# Fitting a minibinder to a Caenorhabditis PDZ protein

The starting design is a helical minibinder of 71 residues, and its target is a PDZ domain-containing protein from Caenorhabditis. All structures and changes in binding here come from computation, not experiment.

Target sequence: MSAEVCRTDEDKTLAEDDQNDSNSGNMDQRFERITVPIQMIKGKRFGLGIMLVHQRIIVCKVDDESLVSGILKVGDQITQINGDTVTDKEKCRKLLISNLHKKGKADVSLIRPKTNDAICTIMEEIQLNKKPSIMKEDLKK

Starting design: SSAAEAAAMAAELEELARRAEQEEGYELEIESRMMQMYLNGYLEKMERVMKRFPEQQKLFREFLEMMRENQ

The binder lays its second helix between a strand and a helix of the target. From there L28 reaches into a largely hydrophobic pocket, while E27 and E31 pair with target K89 and R93. The binder's fourth helix runs along the same target helix, resting M66 against target K94 and I97. Mutations are always in the binder, and target residues are labelled as such.

## 1. E31R

The first candidate reverses the charge of E31, which lies against target R93 and I97 and forms a salt bridge with the arginine. The result is a large predicted loss, and the binder can no longer be placed reliably. Most likely, attraction to target R93 has turned into repulsion.

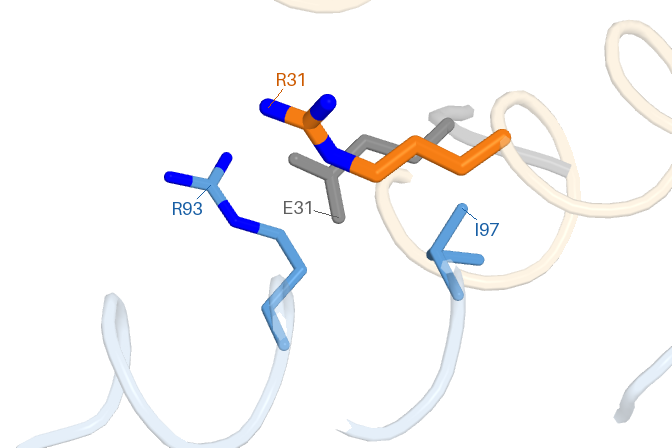
E31R beside target R93 and I97, with the old side chain in gray, the new one in orange and target residues in blue. Only one of the repeated predictions is pictured each time, with dashes for its possible hydrogen bonds; the text goes by what most predictions agree on, which may be fewer bonds.

## 2. E27V

Valine replaces E27, which pairs with target K89 and leans on target R93. This brings a large predicted loss. Valine still touches the arginine but cannot pair with the lysine. The salt bridges from binder E62 and E69 also disappear, as does the contact of L28 with target L96, suggesting that E27 helps seat both helices.

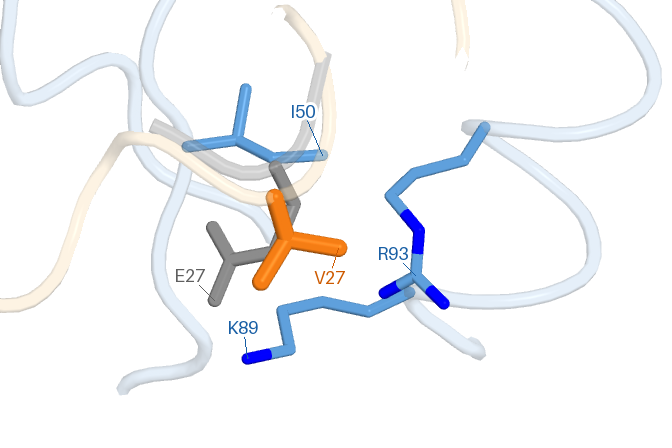
E27V with target I50, K89 and R93.

## 3. E24V

In the loop before helix 2, E24 rests against target M51 and here becomes valine. The predicted loss is large, with no dependable binding arrangement. The methionine contact hardly explains so much; perhaps the loop needs glutamate's charge or reach.

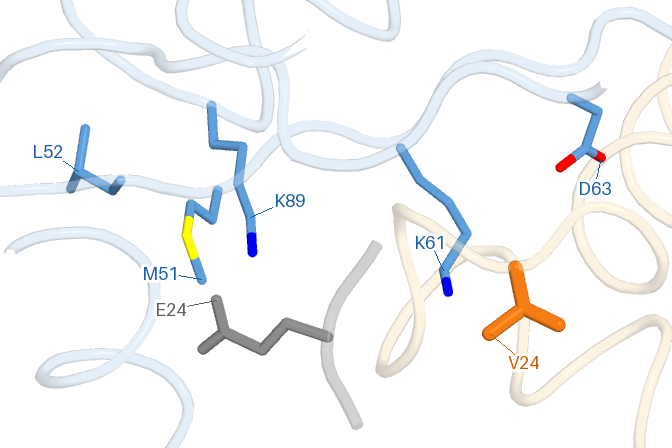
E24V laid onto the earlier pose, near target M51, K61 and K89.

## 4. E29L

On helix 2, E29 hydrogen-bonds to the backbone of target F46 and G47 but sits near the like charge of target D63. Changing it to leucine leaves predicted binding about level, so the starting design stays. Leucine settles against target G47 and L48, and binder E24 gains polar contacts while E62 and E69 lose salt bridges. New packing and reduced repulsion may roughly repay the lost bonds.

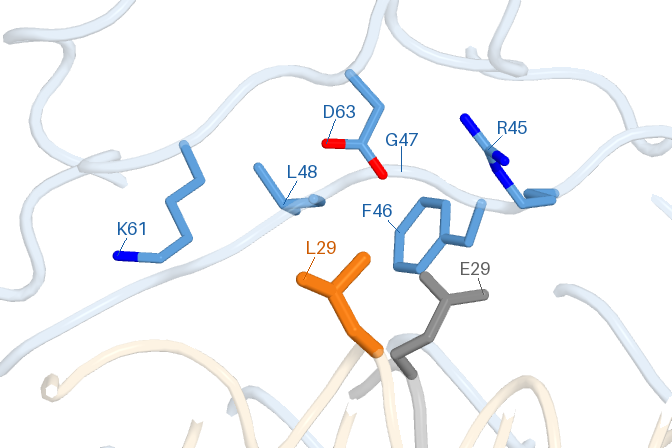
E29L among target F46, G47, L48 and D63.

## 5. L59Y

This candidate puts tyrosine at L59, a helix 4 residue that only grazes target R93. A predicted loss follows. The tyrosine finds no lasting partner on the target, so the contacts offer little explanation, though the ring might disturb the binder's own packing.

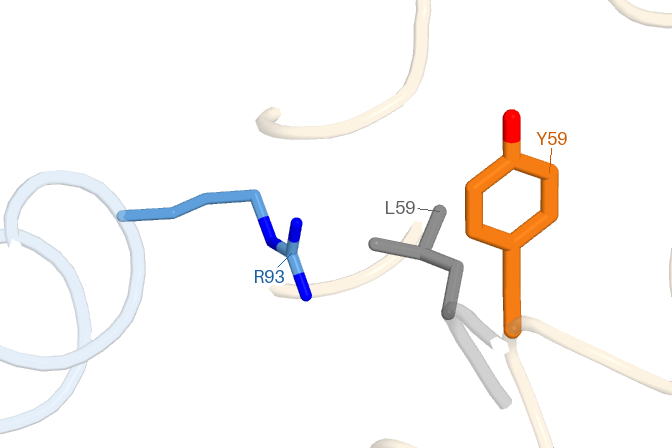
L59Y and target R93.

## 6. E62N

Also on helix 4, E62 forms a salt bridge with target R93 while lying close to acidic target E90. Neutral asparagine in its place gives a predicted loss. It hydrogen-bonds to target E90, but the arginine bridge goes, along with the one between binder E27 and target K89. Those attractions apparently outweigh the nearby repulsion.

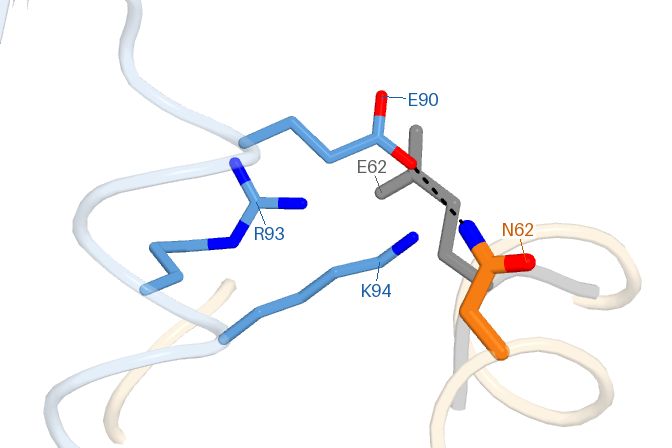
E62N with target E90, R93 and K94.

## 7. L28V

L28 occupies the pocket formed by target F46, L48, I50, R93, L96 and I97. Shortening it to valine produces a large predicted loss and leaves the binder's position uncertain. Valine is still hydrophobic, but it probably cannot reach deep enough, and its branching near the backbone suits a helix less well.

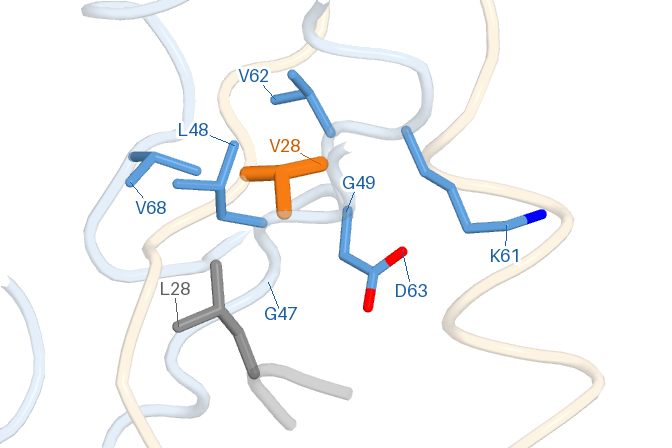
L28V laid onto the earlier pose, with target G47, L48, G49 and K61.

## 8. R33W

Tryptophan takes the place of R33, which sits on helix 2 near the similarly charged target R45. The candidate suffers a large predicted loss, and no convincing complex emerges. The contacts do not account for this, since removing a like charge would ordinarily help.

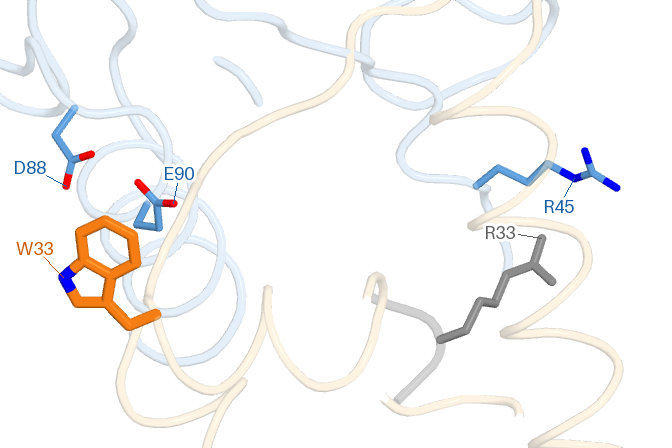
R33W superimposed on the earlier pose, with target R45, D88 and E90.

## 9. N70Q

Near the end of helix 4, N70 touches and hydrogen-bonds to target K102. Lengthening it to glutamine yields a predicted gain, and this becomes the best design so far. The hydrogen bond survives, although the packing against that lysine does not. The extra methylene may let the amide bond at a more comfortable angle.

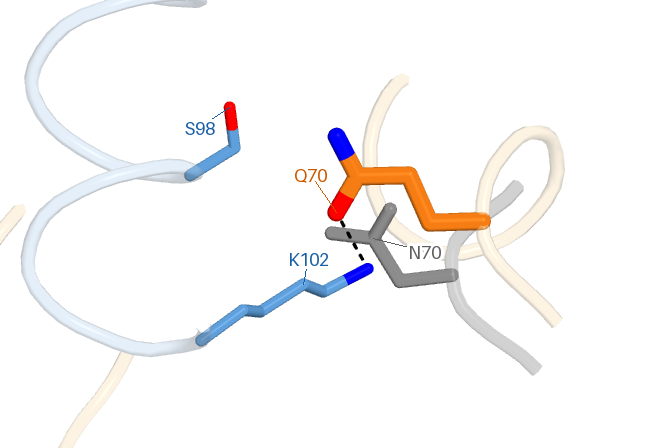
N70Q beside target S98 and K102.

## 10. L28P

With Q70 carried forward, proline replaces L28 in the pocket around target F46, I50 and I97. The predicted loss is large, and the binder has no well-defined placement. Like valine, proline probably underfills the pocket, and it may distort helix 2 as well.

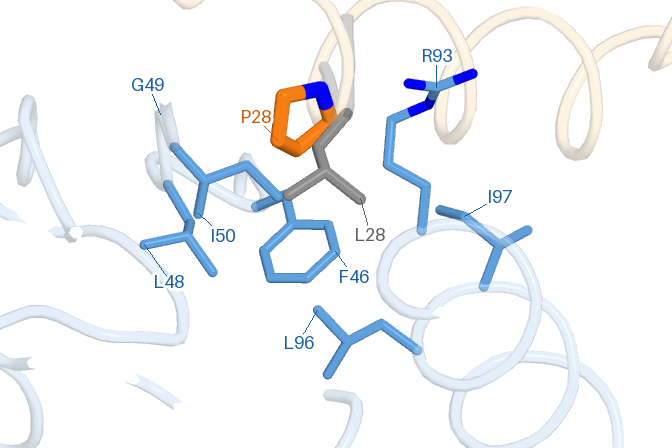
L28P laid onto the earlier pose, among target F46, L48, I50, L96 and I97.

## 11. E24S

In the best design so far, loop residue E24 lies against target K131. Serine here leads to a large predicted loss, with no trustworthy docking. A small polar residue thus fares as poorly as valine, which suggests a need for length or negative charge near the target's lysines.

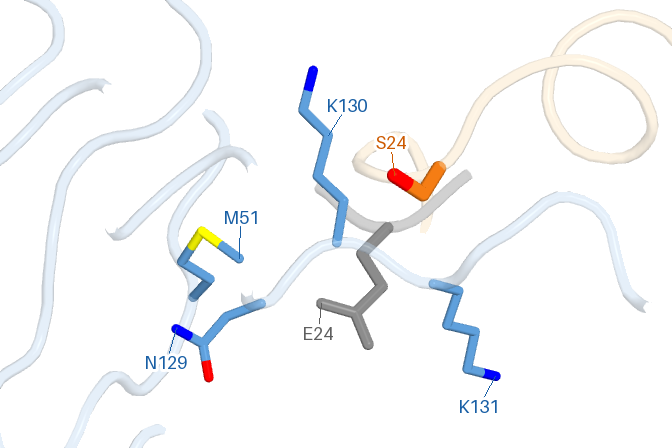
E24S superimposed on the earlier pose, near target M51, K130 and K131.

## 12. S32Y

S32 on helix 2 now hydrogen-bonds to target H101, and this candidate makes it tyrosine. The mutation gives a predicted gain and is kept alongside Q70.

The ring nestles among target M40, R45, F46, L67 and L100, and the binder shifts. Its M35 picks up target M40 and L100, and its L39 reaches target H101. In exchange, binder Y26 leaves target K61, and binder E27 and E62 lose their salt bridges. Covering a mostly hydrophobic patch beyond serine's reach seems worth that price.

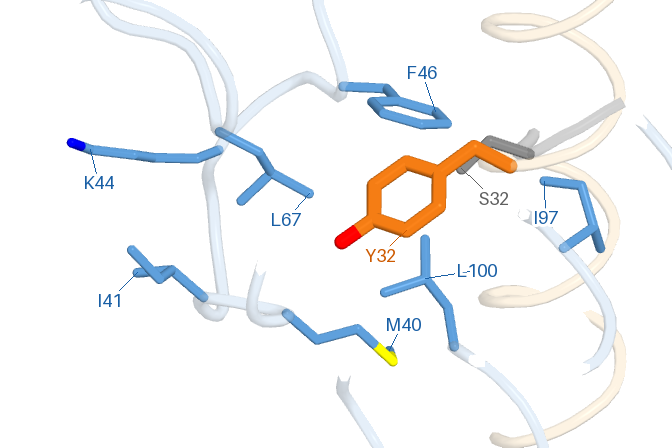
S32Y with target M40, F46, L67 and L100.

## 13. F63W

F63 on helix 4, which just brushes target I97, is enlarged to tryptophan. The outcome is a predicted loss, even though binder E27 regains its bridge to target K89. The bigger ring makes the same marginal contact, so it may crowd the binder without adding useful interface.

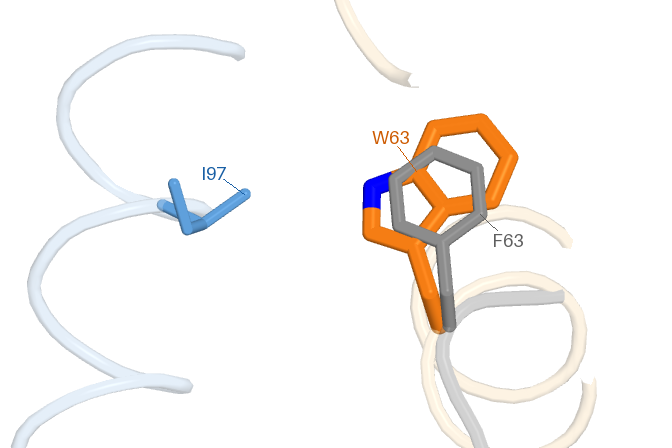
F63W next to target I97.

## 14. E29Y

E29 now touches target R45 and F46, still bonding to the backbone of target F46 and G47 and still close to target D63. Tyrosine here brings a predicted gain and joins Y32 and Q70 in the best design so far.

Its ring lies along target G47, L48, K61 and D63, and it hydrogen-bonds to the aspartate. Binder E23 and Y26 engage target K61, and binder E27 pairs again with target K89. Leucine also removed the charge without a net benefit, so tyrosine's reach and hydroxyl may be what count. Leucine was tried before the binder shifted, however, so the comparison is imperfect.

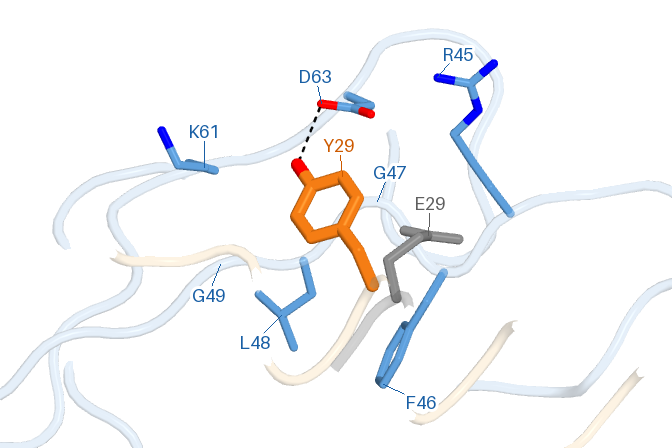
E29Y among target G47, L48, K61 and D63.

## 15. E21R

On helix 1, E21 lies against target K136 and forms a salt bridge with it. Switching to arginine results in a predicted loss. The new side chain holds no consistent contact with the target, as one might expect when a positive charge faces a lysine.

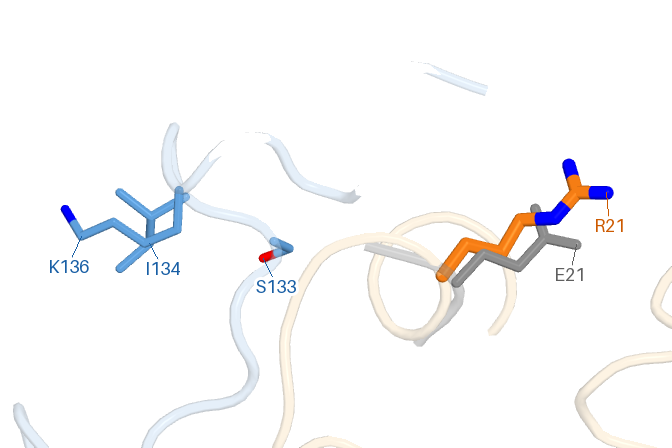
E21R near target S133, I134 and K136.

## 16. G25W

Tryptophan goes in at G25, a loop residue that skims target L48, G49, I50, C60 and K61. A large predicted loss results, and the binder finds no reliable seat. There is probably no room for a big ring against these strands, and the turn may also depend on glycine's backbone freedom.

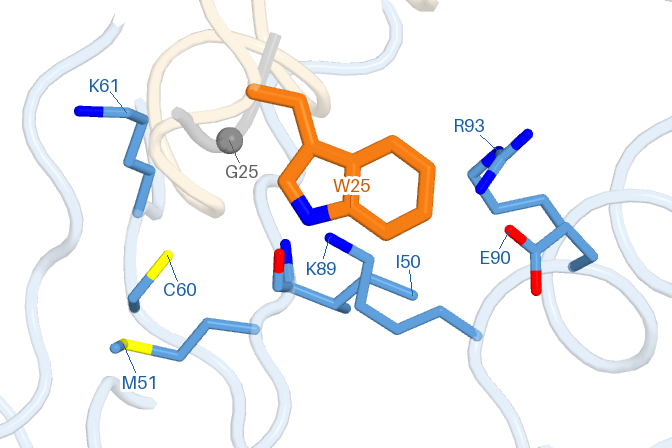
G25W laid onto the earlier pose, with target I50, M51, C60 and K61.

## 17. E21F

This candidate exchanges E21, the salt-bridge partner of target K136, for phenylalanine. It shows a large predicted loss, with the complex poorly defined. Both replacements at this position remove the acid, which points to the bridge's value, but the contacts do not explain why phenylalanine costs more than arginine.

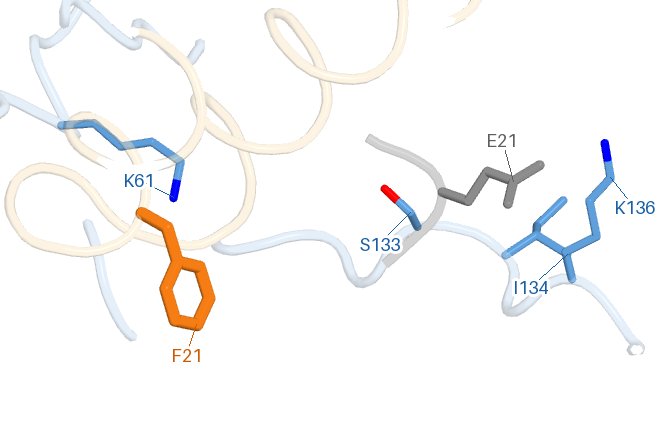
E21F superimposed on the earlier pose, near target K61, I134 and K136.

## The final design

The best design overall carries E29Y, S32Y and N70Q. Together they give a large predicted gain over the start, with a confidently modelled interface.

Final sequence: SSAAEAAAMAAELEELARRAEQEEGYELYIEYRMMQMYLNGYLEKMERVMKRFPEQQKLFREFLEMMREQQ

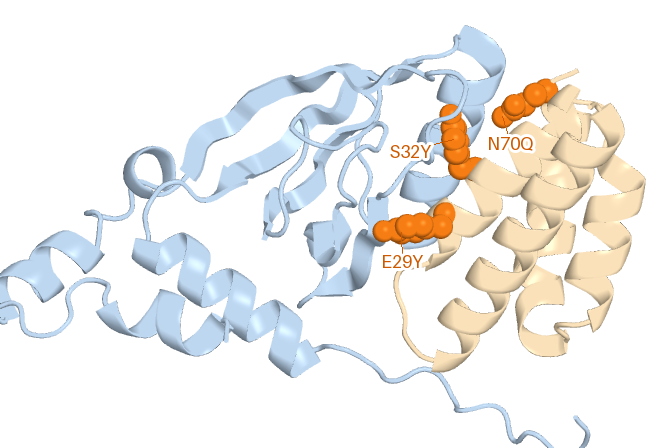
The whole final complex, with the target in pale blue, the binder in pale orange and the side chains of E29Y, S32Y and N70Q as orange spheres.

## What this target wants from a binder

The predictions favor a hydrophobic core on helix 2. Leucine at 28 fills the pocket around target F46, I50 and I97, while tyrosine at 32, supported by M35, covers the patch around target M40 and L100. At 29 they favor tyrosine, which can both pack and hydrogen-bond to target D63. Helix 4 contributes M66 against target K94 and I97, and a long amide at 70, which ends up touching target S98 and K102 and bonding to target H101.

Around that core, the predictions favor acids facing the target's basic residues: E21 at target K136, E24 and E27 at target K89, and E31 at target R93. They argue against removing or reversing these charges, or putting valine or proline at 28. Added bulk is also disfavored at the loop's G25 and at binder positions 33, 59 and 63. Aromatic rings bring predicted gains here only where they find target surface to lie against.